Scientist: The target is a transcriptional regulator from Enterobacteriaceae, possibly a single domain of it: MSKEKLKQVIAEKRRMTIGQITDLLISGDLRRELGMDKTEFAELVSAMRATIRRIEGFESTPRMGLIFKTASTLRISIQFPECGN

The starting nanobody, numbered sequentially along its chain, is: EVQLVESGGGLVQPGGSLTLSCAASGFTVSGTALAWYRQAPGKKRELVAYILSSGSTDYMKSVKGRFTISRDNAKNSVYLQMNSLRAEDTAVYYCAANGISTGRIYWGQGTLVTVSS

This is the structural model for those sequences.
């Protein structure tokens, strides 16, 4: 996802798939777009800084609890694939 | 069972090129983020490059412009094209997969790259 699209999605109170949220957590692009370092973002989503560091270092996978907390905190609607595909 | 198998490591002269391959089995890579790490003797393991499920990539500063990570979802594989190799690139290179459904990072066993005259 380009940085221009990310800014637009955040501004528009967005719909994202779990994969898109996961990608943004791994890249660190979400926290940087919000202007936050790892400590600040960890506090925002009720995680430890070490958790954010490990995810961005590709040492840990974002768990569903973190994904949902990130989405709820930032008012991101989680979009699921339509049934029947 | 989940497996990642690296290949393509070897001995190469400075300025040379190598392509590393990683074949995954036991899961589908299309929905995962994939990465290459390396560990040189006496150093911490470091992230070299990753490629997201979307296809977006990023690289550590010292390899940007020289290394290219790519994925082939149809072959369930990730690659690292390494060009303009330097002695500092000598390390064991590891493939890693980040799967949301399992909550785990899966690791390969590594392939040795030696850059020497």
């Amino acid at each position: 996802m380009s940085k221009e699209k990310l800014k637009q999605v955040i501004a528009e109170k967005r719909r994202m798939t779990i994969g898109q949220i996961t990608d943004l957590l791994i890249s660190g692009d979400l926290r940087r777009e919000l202007g936050m370092d790892k400590t600040e973002f960890a506090e925002l989503v009720s995680a430890m800084r070490a958790t954010i560091r490990r995810i961005e270092g590709f040492e840990s996978t974002p768990r569903m609890g973190l994904i949902f907390k990130t989405a709820s905190t930032l008012r991101i609607s989680i979009q699921f694939p339509e049934c029947g595909n | 069972e989940v497996q990642l198998v690296e290949s393509g490591g070897g001995l190469v002269q400075p300025g040379g090129s190598l392509t590393l391959s990683c074949a995954a089995s036991g899961f589908t890579v299309s929905g995962t983020a994939l990465a290459w790490y390396r560990q040189a003797p006496g150093k911490k393991r470091e992230l070299v490059a990753y490629i997201l499920s979307s296809g977006s990539t990023d690289y550590m500063k010292s390899v940007k412009g020289r290394f290219t990570i790519s994925r082939d979802n149809a072959k369930n594989s990730v690659y690292l094209q390494m060009n303009s190799l330097r002695a500092e690139d000598t390390a064991v290179y590891y493939c890693a997969a980040n799967g949301i459904s399992t909550g785990r990072i899966y690791w390969g066993q590594g392939t040795l790259v030696t850059v020497s005259s």

Colleague: All structures and binding changes here are computed predictions, not measurements.

Scientist: The first variant takes the binder from A to L at position 35 and S to R at position 53, neither with reliable starting contacts. Does that tighten or loosen the modelled complex?

Colleague: It loosens it. Neither design docks convincingly, so contacts cannot explain why. The starting design remains the baseline.

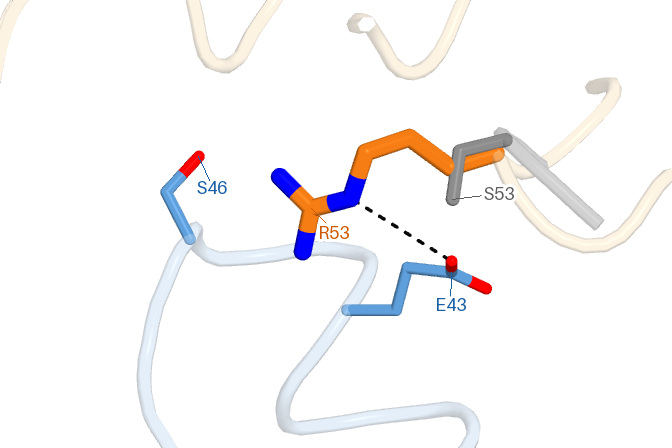
S to R at position 53 near target E43 and S46, with the old binder laid onto the new pose (old side chain gray, new orange, target blue). In every panel, a dashed line is a polar contact in that particular model; only those that persist from model to model count as bonds in the text.

Scientist: Where does R to K at position 104 with I to L at position 105 land, again with no starting contacts to go on?

Colleague: Above the baseline in predicted binding, so both CDR3 mutations carry forward. Binder L105 lies against target F58, E59, S60 and T61, while K104 grazes T61. Leucine may fit this loop better, but neither mutation is isolated.

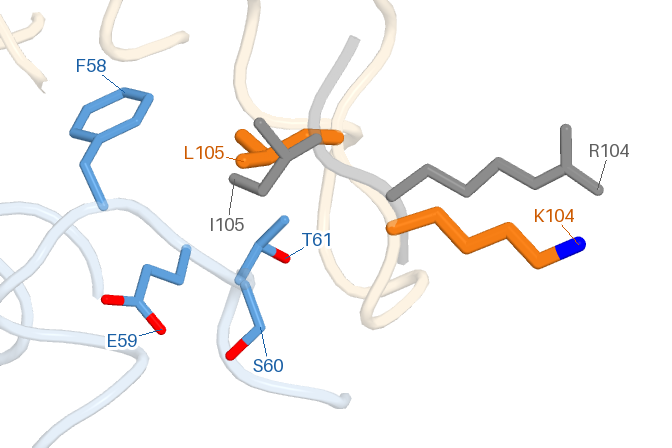
R to K at position 104 and I to L at position 105, with target F58 through T61.

Scientist: Binder G103 hydrogen-bonds through its backbone to target T61. Does G to D at position 103 give better affinity?

Colleague: No, predicted affinity is far poorer, with no dependable pose. The loop may need glycine's small size or flexibility.

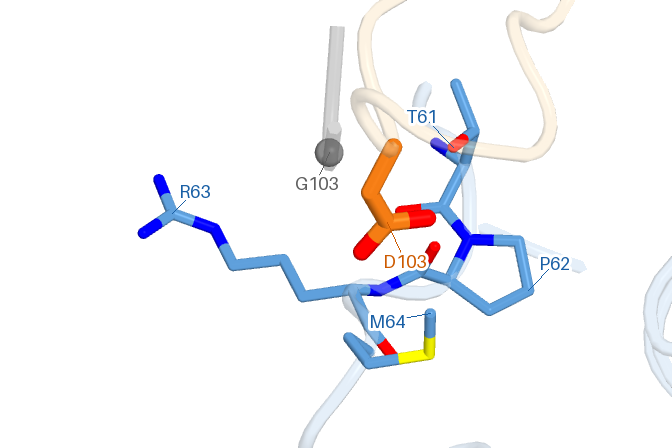
G to D at position 103, laid onto the earlier pose beside target T61 through M64.

Scientist: Binder N98 touches and hydrogen-bonds to target T61. How does N to M at position 98 affect recognition?

Colleague: Predicted recognition improves, and M98 joins the baseline. It nestles among target I26, F58, T61 and P62, while binder I100 gains contact with target T22. Covering this largely nonpolar patch probably outweighs the lost hydrogen bond.

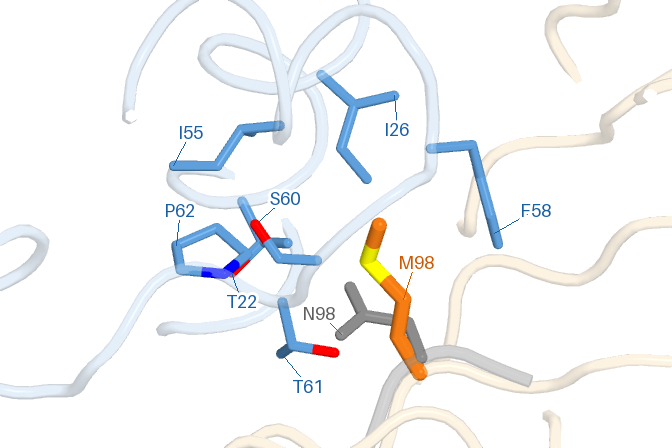
N to M at position 98, with target residues including I26, F58, T61 and P62.

Scientist: Binder A33 rests on target F58, and binder G103 now just brushes target T61. What happens with A to N at position 33 plus G to D at position 103?

Colleague: Predicted binding gets much weaker, and the pose becomes uncertain. Aspartate was already harmful alone, so asparagine's share is unknown.

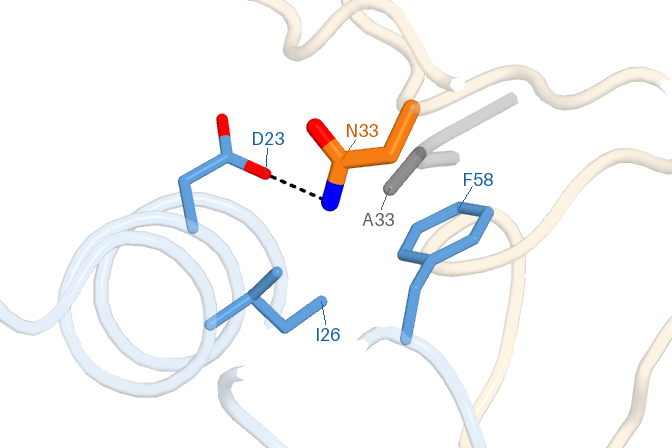
A to N at position 33, with target D23, I26 and F58.

Scientist: In CDR2, the backbone of S54 hydrogen-bonds to target D23. Does S to G at position 54 tighten or loosen the complex?

Colleague: It loosens the modelled complex, although that bond survives. Binder G99 and S101 gain hydrogen bonds to target T61 and M64 respectively, but binder I100 leaves target T22 and binder K104 loses its backbone bond to T61. Added flexibility may shift the interface unfavorably.

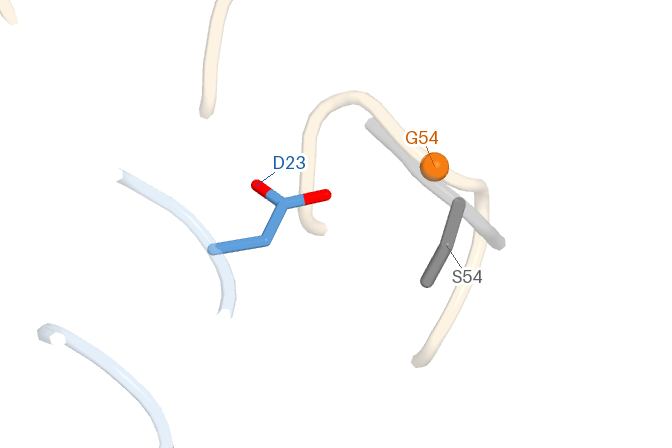
S to G at position 54, with target D23.

Scientist: G31, in CDR1, skims target G19. Where does G to V at position 31 land relative to the baseline?

Colleague: Far below it in predicted binding, with no settled pose. So faint a contact explains little; perhaps branched valine cannot adopt the backbone shape glycine allows.

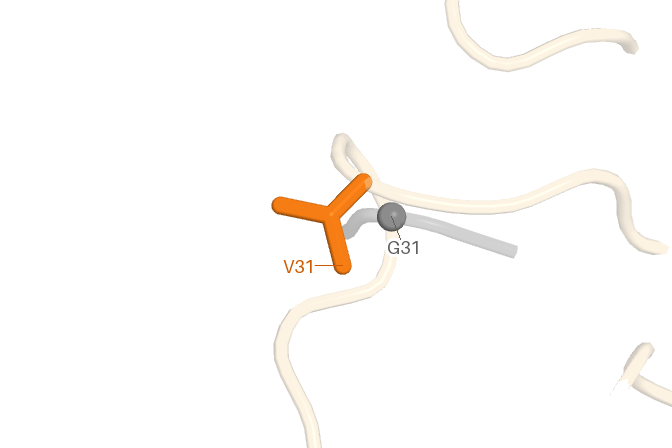
G to V at position 31, with no target residue close enough to draw.

Scientist: Binder A35 and M98 both touch target F58, and M98 also meets target I26, T61 and P62. Does A to M at position 35 with M to W at position 98 give better affinity?

Colleague: No, expected affinity is far poorer, and the binder cannot be placed reliably. Two larger side chains may overcrowd F58, though either could be responsible.

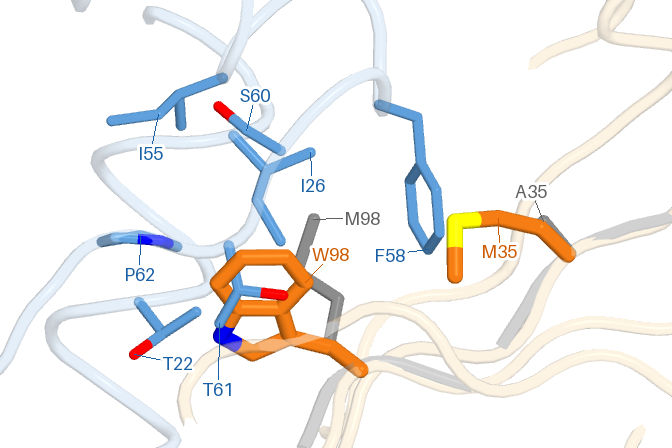
A to M at position 35 and M to W at position 98, laid onto the earlier pose near target I26, F58, T61 and P62.

Scientist: Binder G99 makes only glancing contact with target T61. Could you explain the effect of G to I at position 99 on recognition?

Colleague: Modelled recognition improves, so I99 stays. It still hardly reaches T61, but the backbone of binder L105 gains a hydrogen bond to that residue. Isoleucine may help indirectly by stiffening CDR3.

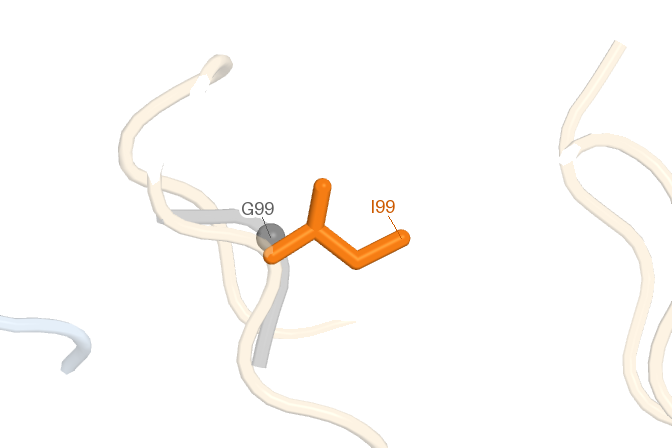
G to I at position 99, with no target residue near enough to show.

Scientist: On this baseline, binder G103 still brushes target T61. What happens if we go with G to D at position 103?

Colleague: Predicted binding gets weaker. D103 hydrogen-bonds to T61 and forms a salt bridge with target R63, and binder I100 gains contact with T61. However, binder L105 loses its backbone bond there. The attractive charge pair apparently cannot repay the disturbance to the loop.

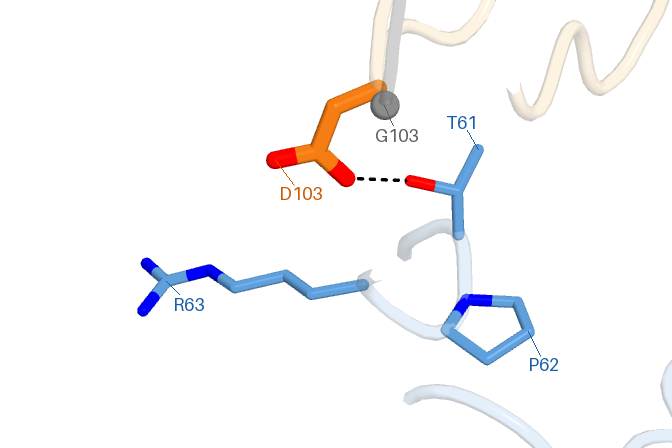
G to D at position 103, with target T61, P62 and R63.

Scientist: Take A to I at position 33, which touches target F58, and G to H at position 103, which grazes target T61. Is the complex tighter or looser?

Colleague: Much looser in the model, with no trustworthy pose. Losing glycine could account for this, so isoleucine cannot be judged separately.

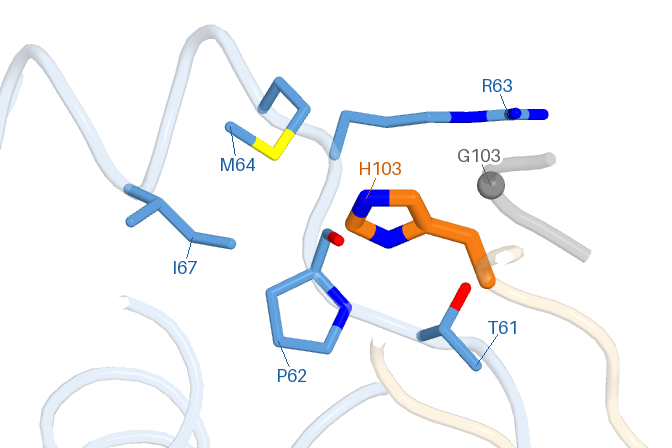
G to H at position 103, with target T61 through M64 and I67.

Scientist: From that same light contact with target T61, where does G to R at position 103 land?

Colleague: Far below the baseline in predicted binding. R103 makes a backbone bond to T61 and leans on target M64, while binder L47 gains contact with target G57. Yet binder K104 and L105 both lose their backbone bonds to T61, suggesting that glycine lets its neighbors align with the target loop.

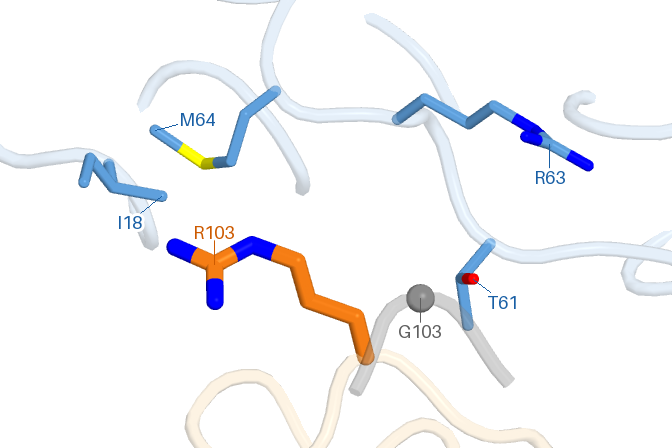
G to R at position 103, with target I18, T61, R63 and M64.

Scientist: Binder T102 has no consistent contact, whereas L105 touches target F58 and E59 and bonds to T61. Does T to V at position 102 with L to F at position 105 give better affinity?

Colleague: No, computed affinity is far poorer, and the docking is unresolved. The aromatic ring may be too bulky for leucine's spot, but valine could also contribute.

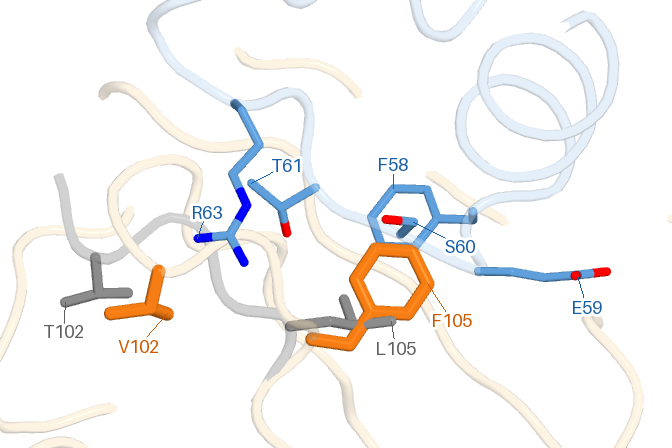
T to V at position 102 and L to F at position 105, laid onto the earlier pose beside target F58 through T61 and R63.

Scientist: L52, in CDR2, sits against target D23 and I26. What does L to T at position 52 do to recognition?

Colleague: Predicted recognition suffers greatly. T52 keeps D23 but loses I26, and binder L105 loses its bond to target T61. Threonine is probably too short and polar to cover this part of the helix.

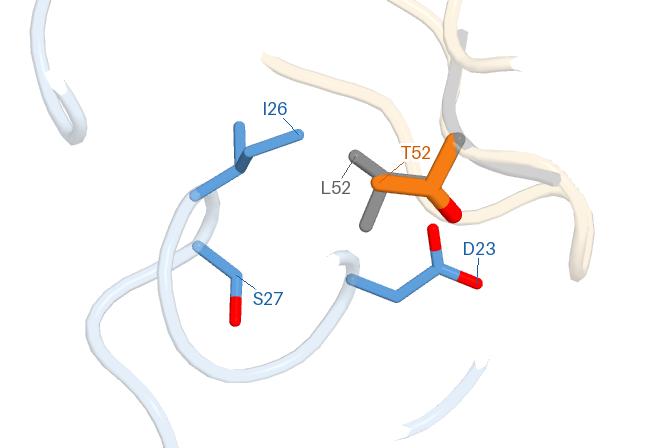
L to T at position 52, with target D23, I26 and S27.

Scientist: The backbone of binder K104 bonds to target T61. What happens with K to N at position 104?

Colleague: Modelled binding gets weaker. N104 keeps the same bond, so the contacts leave this unexplained.

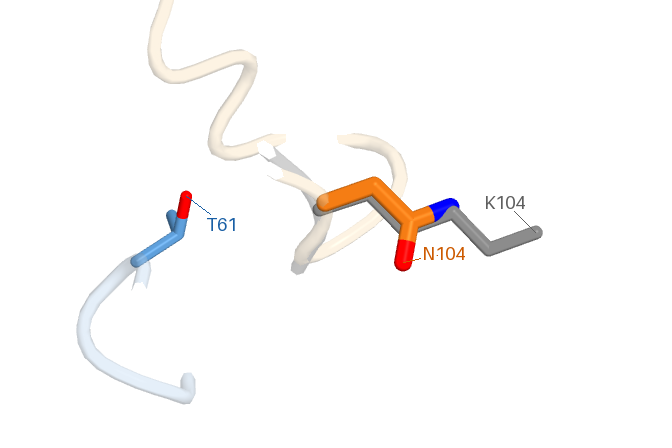
K to N at position 104, with target T61.

Scientist: Binder A33 still rests on target F58. Does A to P at position 33 tighten or loosen the complex?

Colleague: It tightens the modelled complex and is kept. P33 touches both target I26 and F58. Binder S53 gains a hydrogen bond to the backbone of target G19, and binder S54 adds one to target D23. Proline's ring plausibly fills nonpolar space while steadying CDR1.

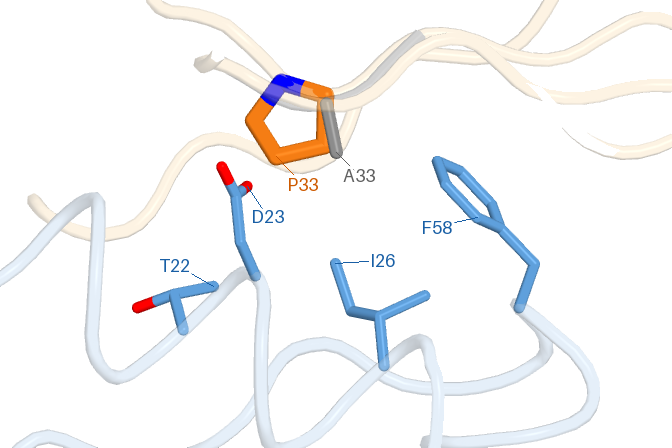
A to P at position 33, with target T22, D23, I26 and F58.

Scientist: Which design is best overall?

Colleague: The one carrying P33, M98, I99, K104 and L105. Its predicted binding is far better than the start's, and its interface is modelled with confidence: EVQLVESGGGLVQPGGSLTLSCAASGFTVSGTPLAWYRQAPGKKRELVAYILSSGSTDYMKSVKGRFTISRDNAKNSVYLQMNSLRAEDTAVYYCAAMIISTGKLYWGQGTLVTVSS

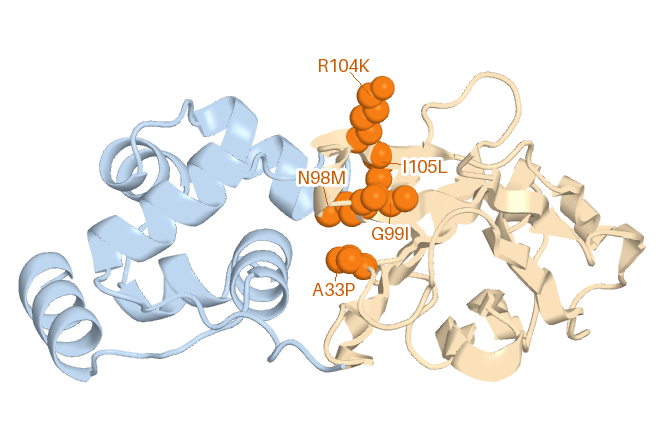
The whole final complex, target pale blue and binder pale orange, with side chains that differ from the start as orange spheres.

Scientist: So what does this target want from a binder?

Colleague: The predictions favor a snug nonpolar cover over target I26 and F58. Binder P33, Y50 and M98 touch both, L52 covers I26, and A35, Y37, L47 and L105 surround F58. Nearby, binder I100 meets target T22 and P62.

Hydrogen bonds flank that core. The small, polar binder S53 and S54 engage target D23, binder Y37 reaches the backbone of target G57 and F58, and the backbones of binder K104 and L105 hold target T61.

Within CDR3, the predictions also favor isoleucine at 99, lysine at 104 and glycine at 103, even over a salt bridge. They argue against valine at binder position 31, threonine at 52 and glycine at 54, and more tentatively, since those mutations come in pairs, against extra bulk at 35, 98 and 105.